# Interface edits in a minibinder against a FAS1 domain-containing protein

The starting design was an 87-residue helical minibinder, modelled with its last helix lying against a FAS1 domain-containing protein from Sphingomonadales. All structures and binding effects described here were computed rather than measured.

Target sequence: MTKIRNRFALSLALSGLVLLPACGETSGETATDGATHSNGSQTMAATLGAASDLSTINQAFVSSDLMGVFDGVGSYTLLAPRDEAFEALGDAGEQLMTEEQRPLLVGLLRDHMLPGYLRPEDILSAIESQGGEVTVTTMGGSDVVFSSEGDTLTVTRDDGTSATFIGNAEAATNGVIIPIDGVLAPQ

Starting design: MRYELLFRAFLDGKRVDYDREELRELYEELREDLEENLEAALEEARRFIAENPERIRRVYSAFLSSPEQYLRAVAAAIEFFLATAEQ

Predicted structure:
């Protein structure tokens, strides 16, 4: 009398349930709103002059005779308010562009300039390494604080004025242009 | 070291407290080195960074491992100061 020995094969099918999902699509390089575009054949001055939505900040550098600074050997990061951000200032924004207000305009430009070559991804990396915020002193001597929530990078002044990174940063031969949605000025 | 005045002016942030013509002369020397003899400038930067890590860490901690980025930031700050000091 021969026994059926194949009935125990079904018990091995239950051991195949592996529910160890690899958690985390954690990526450290995509915390910005947009990718940095490389403009490695053009200086910051040429790159800024070609950006149609940054015409006001470009004219500010021209009218203050500062555009030539971007042709030097230094590396700069410009937090560049888009034209709509300047329009939101109303009459005060128009007055800044006058010769009478040029000292204030120069101060404004200094407050939007960081010494060095800082891409949004470099700023995000610094935020992560310093526990959620990084402080940078502008060329104007004021401090700004960079922070992130999700993919959104924000820059904040000591007085609480803030702006958000928008669009794509442009990496030129000697610096980075980072479009922002607000003007970093005392309100 | 050759560029110490530039490096101090950068860290102090009060570049107006420094002799403008002396900063200009040293900046032109740094500019020439950055274009034609980068390693000489890097050696000066490495020495200054090693002697001043606390000040640099507070402002630009990422520059502690990149002497060239430090030099380029110093050059930028002095270029911008010299340009705006004529206002």
């Amino acid at each position: 009398m021969t026994k059926i020995r194949n009935r125990f094969a079904l018990s091995l099918a239950l051991s195949g349930l592996v529910l160890l999902p690899a958690c985390g699509e954690t990526s450290g390089e995509t915390a910005t709103d947009g990718a940095t575009h490389s403009n490695g054949s053009q200086t910051m001055a040429a790159t800024l002059g070609a950006a149609s939505d940054l015409s006001t900040i470009n004219q500010a550098f021209v009218s203050s005779d500062l555009m030539g600074v971007f042709d030097g050997v230094g590396s700069y990061t410009l937090l560049a308010p888009r034209d709509e951000a300047f329009e939101a200032l109303g009459d005060a924004g128009e007055q800044l562009m006058t010769e009478e207000q040029r000292p204030l305009l120069v101060g404004l430009l200094r407050d939007h300039m960081l010494p060095g070559y800082l891409r949004p991804e470099d700023i995000l990396s610094a935020i992560e390494s310093q526990g959620g915020e990084v402080t940078v002193t502008t060329m104007g001597g004021s401090d700004v604080v960079f922070s992130s929530e999700g993919d959104t990078l924000t820059v904040t002044r000591d007085d609480g004025t803030s702006a958000t990174f928008i669009g794509n940063a442009e990496a030129a031969t000697n610096g980075v242009i980072i479009p922002i949605d607000g003007v970093l000025a005392p309100q | 070291m050759r560029y110490e005045l530039l490096f101090r002016a950068f860290l102090d942030g009060k570049r107006v407290d420094y002799d403008r013509e002396e900063l200009r002369e040293l900046y032109e020397e740094l500019r020439e080195d950055l274009e034609e003899n980068l390693e000489a400038a890097l050696e000066e930067a490495r020495r200054f960074i090693a002697e001043n890590p606390e000040r640099i860490r507070r402002v630009y901690s990422a520059f502690l491992s990149s002497p060239e980025q430090y030099l380029r930031a110093v050059a930028a700050a002095i270029e911008f100061f010299l340009a705006t000091a004529e206002q």

Binder Tyr27, Arg31, Leu34 and Glu35, on helix 2, gathered around Val73 in a target loop. Helix 6 ran along target Gly72 to Tyr76 and reached the helical residues Leu66, Val69, Val106 and Arg110, while binder Phe10 and Ala73 rested on target Pro115. Each design below was made from, and compared with, the best binder so far, called the baseline.

Design 1. The edits were p.Leu34Tyr + p.Ala76Phe + p.Glu79Leu. Leu34 had touched target Val73, Ala76 had sat against target Gly74 and Tyr76, and Glu79 had hydrogen-bonded to all three. In their presence, predicted binding appeared greatly diminished. The binder could not be placed reliably. Crowding by the new rings and loss of the glutamate's hydrogen bonds were both plausible causes.

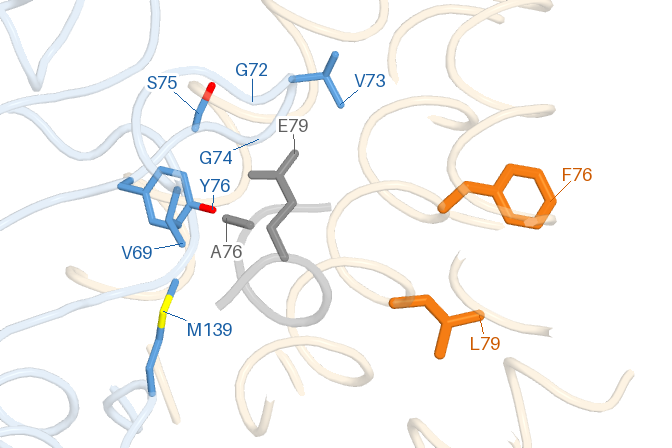
Binder p.Ala76Phe + p.Glu79Leu near target Val73, Gly74 and Tyr76, with old side chains gray, new ones orange and target residues blue. The close-ups each come from a single predicted structure, whose polar contacts are dashed; the text follows the consensus of the predictions, so the two can differ.

Design 2. In p.Arg58Tyr + p.Phe63Gln + p.Ala75Glu, only Ala75 had made a steady contact, with target Val73. Upon these edits, the complex was predicted to form much less readily. No dependable pose emerged, perhaps because a larger, charged side chain at position 75 fitted poorly beside the nonpolar valine.

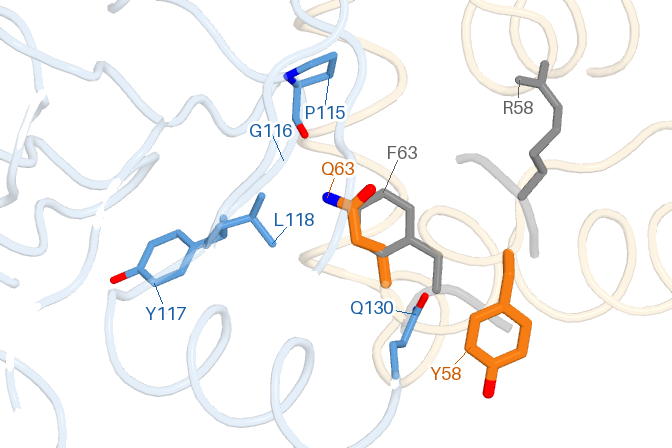
Binder p.Arg58Tyr + p.Phe63Gln with target Pro115, Leu118 and Gln130.

Design 3. This design carried p.Val59Arg + p.Ser61Pro + p.Gln69Arg, on helices 4, 5 and 6. Val59 had grazed target Thr135, Gln69 had grazed target Tyr117, and Ser61 had lacked a steady partner. For this variant, predicted binding improved, and it became the baseline. Arg59 hydrogen-bonded to target Thr137, Pro61 met target Ala126, and binder Ala62 settled against target Asp122. Arg69 formed a salt bridge with that aspartate, despite lying near target Arg119. Together the edits probably helped by extending the interface onto a second patch.

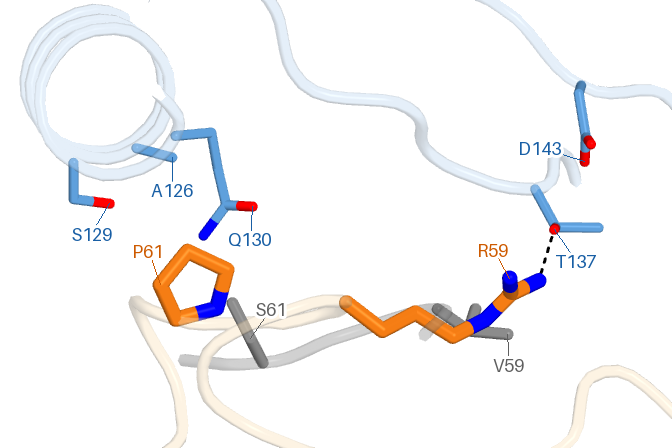
Binder p.Val59Arg + p.Ser61Pro with target Ala126, Gln130 and Thr137.

Design 4. The edits p.Ala73Gly + p.Glu79Asp + p.Ala85Lys all fell on helix 6. Ala73 had rested on target Pro115, Glu79 had bonded to the target's Val73 loop and Tyr76, and Ala85 had brushed target Arg110. With these edits present, modelled binding appeared sharply diminished. The complex had no well-defined arrangement. Aspartate may have been too short for the hydrogen bonds, although glycine could also have loosened the helix and lysine repelled the arginine.

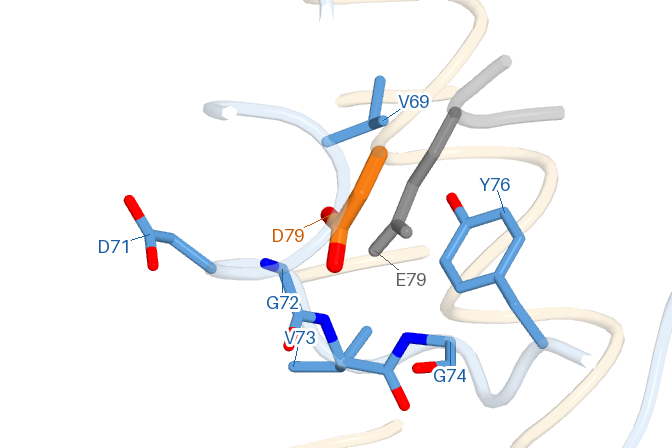
Binder p.Glu79Asp with target Gly72, Val73, Gly74 and Tyr76.

Design 5. Before p.Tyr27Leu + p.Arg57Leu + p.Phe80Tyr, Tyr27 had touched target Val73 and the Arg57 backbone had hydrogen-bonded to target Gln130. Phe80 had occupied a pocket of target Leu66, Val69, Tyr76, Arg110, Met113 and Met139. Upon editing, the modelled complex formed less readily. Leu27 lost the valine and Leu57 only grazed the glutamine. Tyr80 gained a hydrogen bond to target Arg110 but left Leu66, Tyr76 and Met113, suggesting that a hydroxyl suited this largely nonpolar pocket poorly.

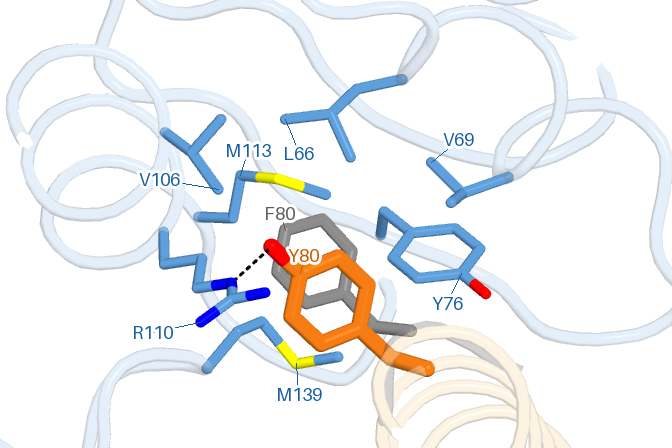
Binder p.Phe80Tyr with target Leu66, Val69, Arg110 and Met139.

Design 6. The edits were p.Glu35Ser + p.Arg57Gln + p.Thr84Lys. Glu35 had contacted target Val73, and Arg57 target Gln130. Thr84 had nestled against target Leu66, Val106 and Arg110, hydrogen-bonding to the last. For this variant, computed binding deteriorated. The binder shifted, Ser35 lost its contact, and binder Ala62 left target Asp122. Lys84 retained only target Arg110, probably exchanging a compact fit for repulsion between positive charges.

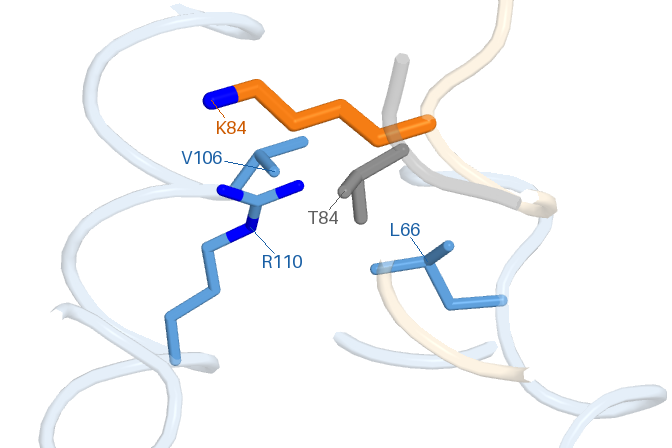
Binder p.Thr84Lys with target Leu66, Val106 and Arg110.

Design 7. In p.Leu34Val + p.Glu79Arg + p.Phe80Lys, Leu34 and Glu79 had held the target's Val73 loop, and Phe80 had filled the neighbouring pocket. In the presence of these edits, predicted binding appeared far weaker. No reliable placement was found. Arginine presumably could not accept the hydrogen bonds that glutamate had, and lysine would have brought a charge into mostly nonpolar surroundings near target Arg110.

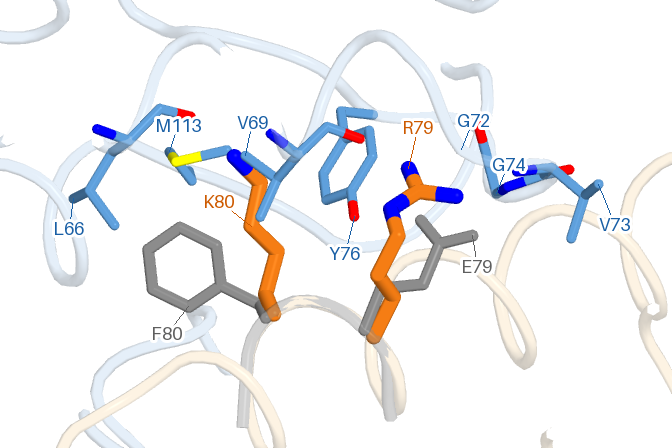
Binder p.Glu79Arg + p.Phe80Lys with target Leu66, Val73, Tyr76 and Met113.

Design 8. This design combined p.Tyr27Phe + p.Arg59Asp + p.Glu79Asp. Tyr27 had lain against target Val73, Arg59 had bonded to target Thr137, and Glu79 to target Val73, Gly74 and Tyr76. After these edits, the complex was expected to form far less readily. The pose moved, Phe27 and Asp59 had no steady partners, and Asp79 only skimmed the loop. Its missing hydrogen bonds suggested that position 79 needed reach as well as negative charge.

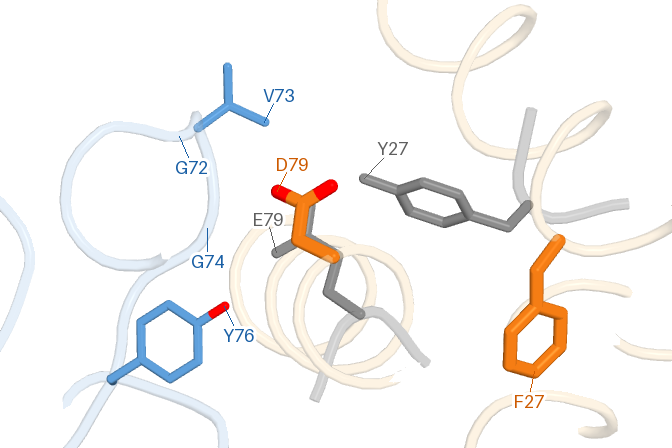
Binder p.Tyr27Phe + p.Glu79Asp with target Gly72, Val73, Gly74 and Tyr76.

Design 9. The edits were p.Ala62Ser + p.Arg69Thr + p.Ala85Glu. Ala62 and Arg69 had both engaged target Asp122, and Ala85 had lightly touched target Arg110. For this variant, predicted binding worsened. Glu85 gained a salt bridge to that arginine, but Ser62 and Thr69 merely brushed target Leu118 and Tyr117, respectively. The new ion pair apparently did not repay the losses at the aspartate.

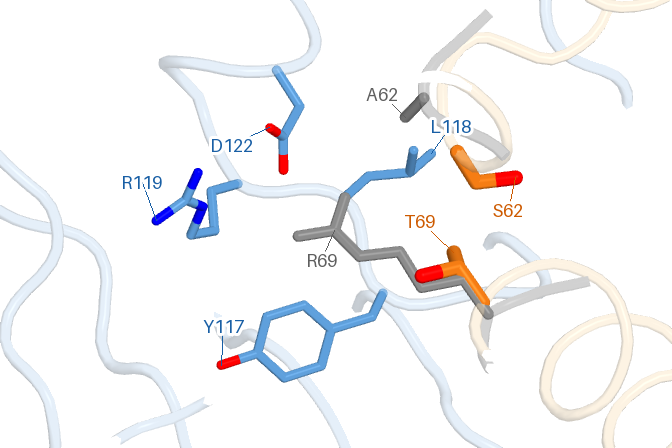
Binder p.Ala62Ser + p.Arg69Thr with target Tyr117, Leu118, Arg119 and Asp122.

Design 10. Before p.Phe10His + p.Ala62Arg + p.Gln87Leu, Phe10 had rested on target Pro115 and Ala62 on target Asp122, while the terminal Gln87 had made only glancing contacts. With these edits present, modelled binding appeared diminished. Yet His10 kept the proline contact, and Arg62 added a salt bridge to the aspartate. The contacts did not explain the decline.

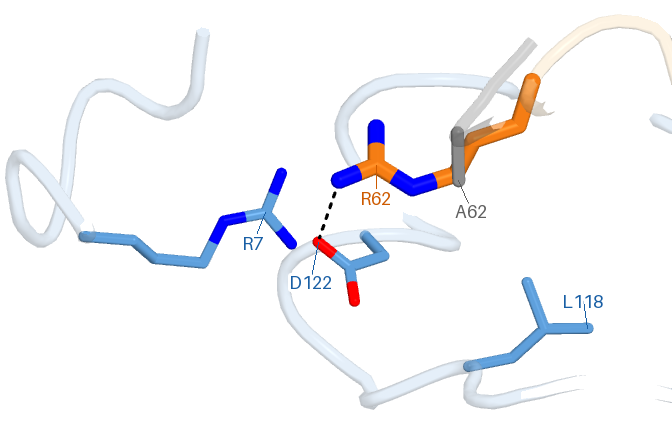
Binder p.Ala62Arg with target Leu118 and Asp122.

Design 11. This design carried p.Arg31Met + p.Phe63Tyr + p.Thr84Tyr. Arg31 had touched target Val73, Phe63 target Leu118, and Thr84 target Leu66, Val106 and Arg110. Upon these edits, the computed complex formed less readily. Met31 and Tyr63 kept their partners, and Tyr63 added a hydrogen bond to the target Pro115 backbone. Tyr84, however, touched only the arginine, and binder Ala75 and Glu79 lost contacts with the target's Val73 loop. The bulky ring at position 84 may have disturbed the seating of helix 6.

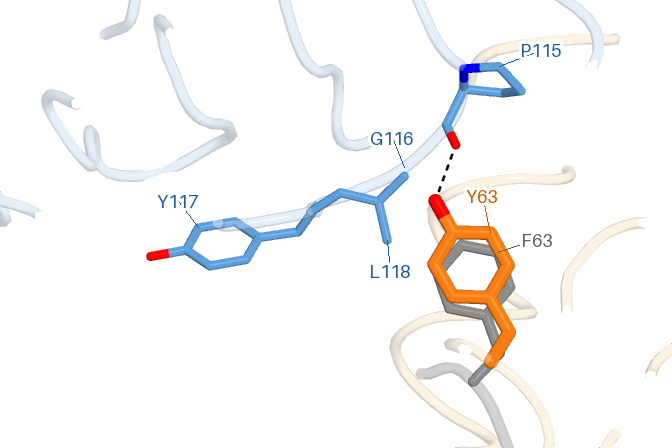
Binder p.Phe63Tyr with target Pro115, Gly116, Tyr117 and Leu118.

Design 12. The edits were p.Arg8Glu + p.Ala62Ile + p.Phe63Leu. Arg8 had lacked a steady partner, while on helix 5 Ala62 had touched target Asp122 and Phe63 target Leu118. For this variant, predicted binding improved, and all three edits joined the baseline. Ile62 spread across target Leu118, Asp122, Ile123 and Ala126, whereas Leu63 made only light contact and Glu8 remained unengaged. Binder Pro61 left target Ala126, but binder Tyr60 met target Pro115, and the Arg59 backbone bonded to that of target Thr137. Isoleucine's nonpolar bulk was a likely contributor, though it was not tested alone.

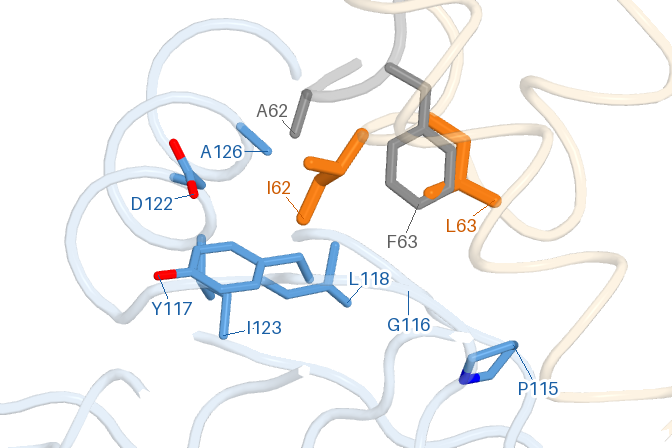
Binder p.Ala62Ile + p.Phe63Leu with target Leu118, Asp122, Ile123 and Ala126.

Design 13. In p.Arg31Glu + p.Leu63Phe + p.Ala73Leu, Arg31 had contacted target Val73, Leu63 had grazed target Pro115 and Leu118, and Ala73 had sat on that proline. In the presence of these edits, computed binding appeared greatly diminished. Glu31 kept its contact, Phe63 had no steady one, and Leu73 reached target Pro115 and Gly116. Binder Phe10 lost the proline and Arg59 its backbone bond, so the larger leucine may have wedged the surfaces apart.

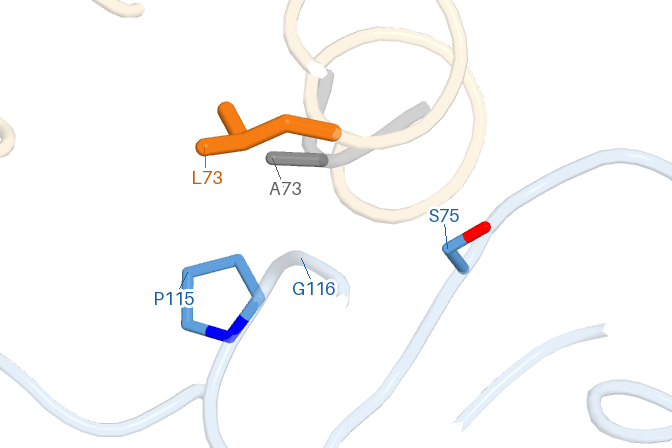
Binder p.Ala73Leu with target Ser75, Pro115 and Gly116.

Design 14. This design combined p.Ile62Asn + p.Arg72Trp + p.Ala73Thr. Ile62 had covered the patch around target Ile123, Arg72 had hydrogen-bonded to target Val73 and Ser75, and Ala73 had touched target Pro115. Upon editing, the complex was predicted to form much less readily. Its geometry was uncertain. Lost nonpolar packing at position 62, removal of the arginine and crowding at position 73 could each have contributed.

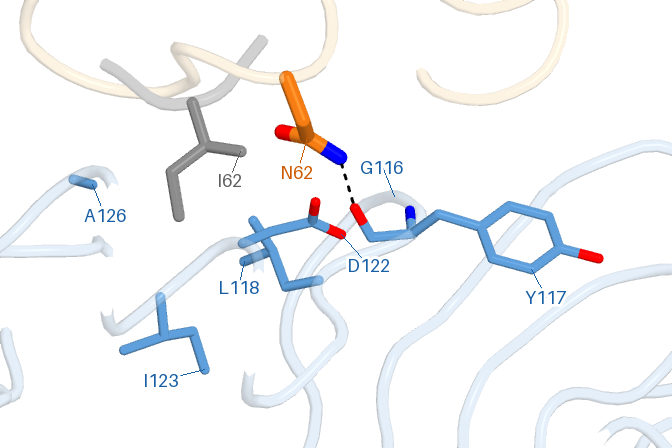
Binder p.Ile62Asn with target Leu118, Asp122, Ile123 and Ala126.

Design 15. Before p.Arg58His + p.Glu79Phe + p.Phe80Tyr, Arg58 had brushed target Thr135, Glu79 had bonded to the target's Val73 loop and Tyr76, and Phe80 had filled the pocket. For this variant, modelled binding deteriorated markedly. The binder repositioned, leaving His58 unengaged, Phe79 against target Val69 and Tyr80 against target Met139. New hydrogen bonds from binder Tyr27 and Tyr60 to the target backbone apparently could not replace the glutamate's bonds and the pocket packing.

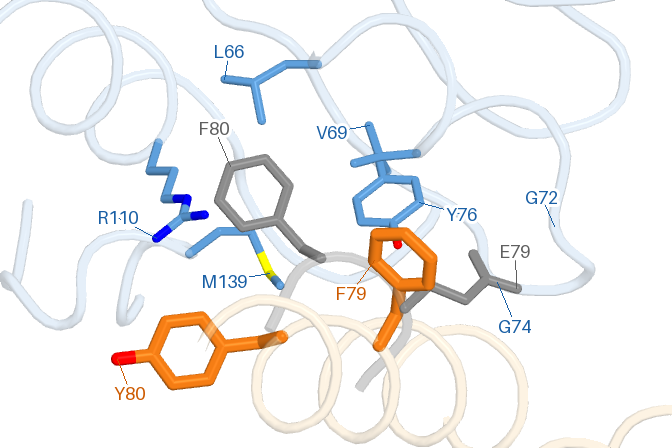
Binder p.Glu79Phe + p.Phe80Tyr with target Val69, Tyr76 and Met139.

Design 16. The edits were p.Ile62Lys + p.Ala75Ser + p.Phe80Trp. Ile62 had lain on the patch around target Ile123, Ala75 against target Val73, and Phe80 in the pocket. With these edits present, predicted binding appeared severely diminished. No pose could be trusted. Tryptophan may have been too large for the pocket, while lysine and serine put polar groups at sites of nonpolar contact.

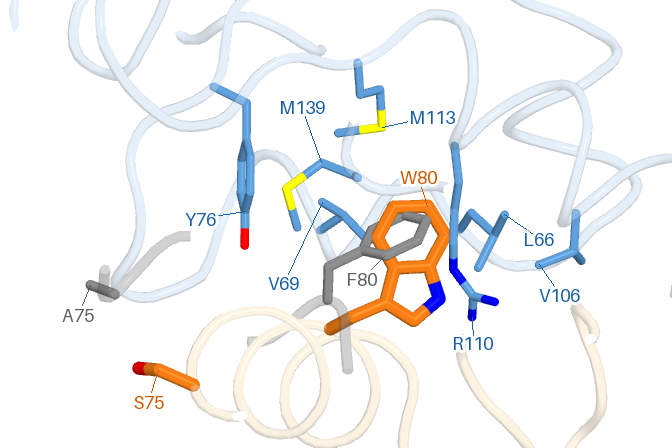
Binder p.Ala75Ser + p.Phe80Trp with target Leu66, Val69, Tyr76 and Met113.

Design 17. In p.Arg58Lys + p.Arg59Glu + p.Pro61Ser, the old residues had lined a target strand, with Arg58 grazing Thr135, Arg59 bonded to Thr137 and Pro61 touching Val134. Upon these edits, the modelled complex formed far less readily. Glu59 and Ser61 hydrogen-bonded to target Thr137 and Gln130, respectively, but the backbone pairing disappeared and binder Tyr60 left target Pro115. Glu59 also lay near target Asp143, so repulsion probably added to the loss of packing.

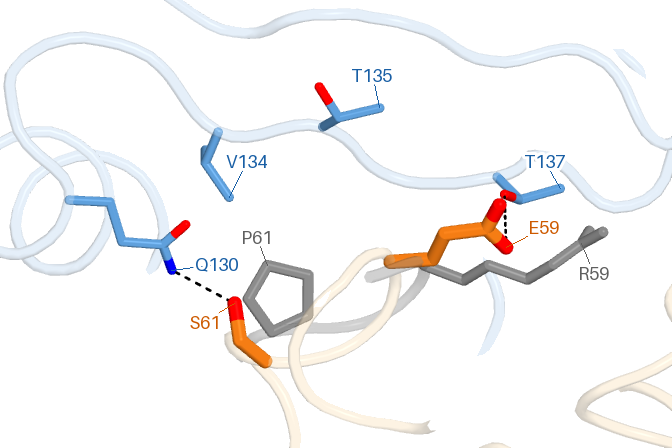
Binder p.Arg59Glu + p.Pro61Ser with target Gln130, Val134 and Thr137.

Design 18. Of the residues changed by p.Ala40Glu + p.Arg69Leu + p.Glu86Asp, only Arg69 had steadily engaged the target, through a salt bridge to Asp122 and a hydrogen bond to the Tyr117 backbone. For this variant, predicted binding deteriorated sharply. Leu69 lay along target Gly116, Tyr117 and Leu118, while binder Arg59 lost its backbone pairing and Phe80 left target Leu66. Nonpolar contact seemed a poor substitute for the arginine's polar bonds.

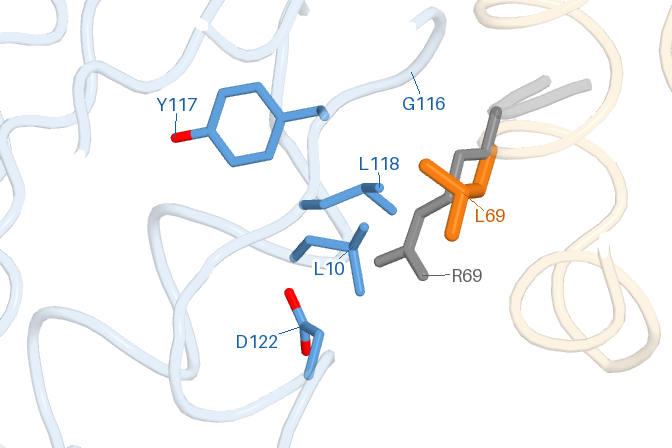
Binder p.Arg69Leu with target Gly116, Tyr117, Leu118 and Asp122.

The best overall was design 12, which carried p.Arg8Glu + p.Val59Arg + p.Ser61Pro + p.Ala62Ile + p.Phe63Leu + p.Gln69Arg. Its interface was modelled with confidence, and its predicted binding was far better than that of the starting design.

Final design: MRYELLFEAFLDGKRVDYDREELRELYEELREDLEENLEAALEEARRFIAENPERIRRRYPILLSSPERYLRAVAAAIEFFLATAEQ

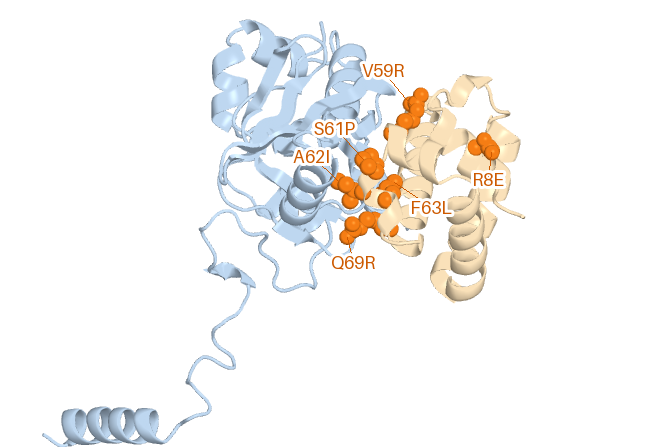
The final complex, with the target pale blue, the binder pale orange and side chains that differ from the start as orange spheres.

The predictions favored a binder that covered two target patches, although each positional preference was inferred from edits made in groups. At the first, they favored a glutamate at binder position 79, long enough to hydrogen-bond to target Tyr76 and the Val73 and Gly74 backbone, with phenylalanine at 80 for the nonpolar pocket and a compact threonine at 84. Small alanines at 73, 75 and 76 appeared to let helix 6 lie close, while helix 2 enclosed target Val73.

At the second patch, they favored a nonpolar isoleucine at binder position 62, an arginine at 69 to pair with target Asp122, and Arg59 and Pro61 along the target strand. Designs fared worse when they included any tested replacement at 79 or 80, added bulk at 73, 75, 76 or 84, an acid at 59, a polar or charged residue at 62, or a neutral one at 69. A new salt bridge or hydrogen bond did not by itself ensure better predicted binding, particularly where existing packing was lost.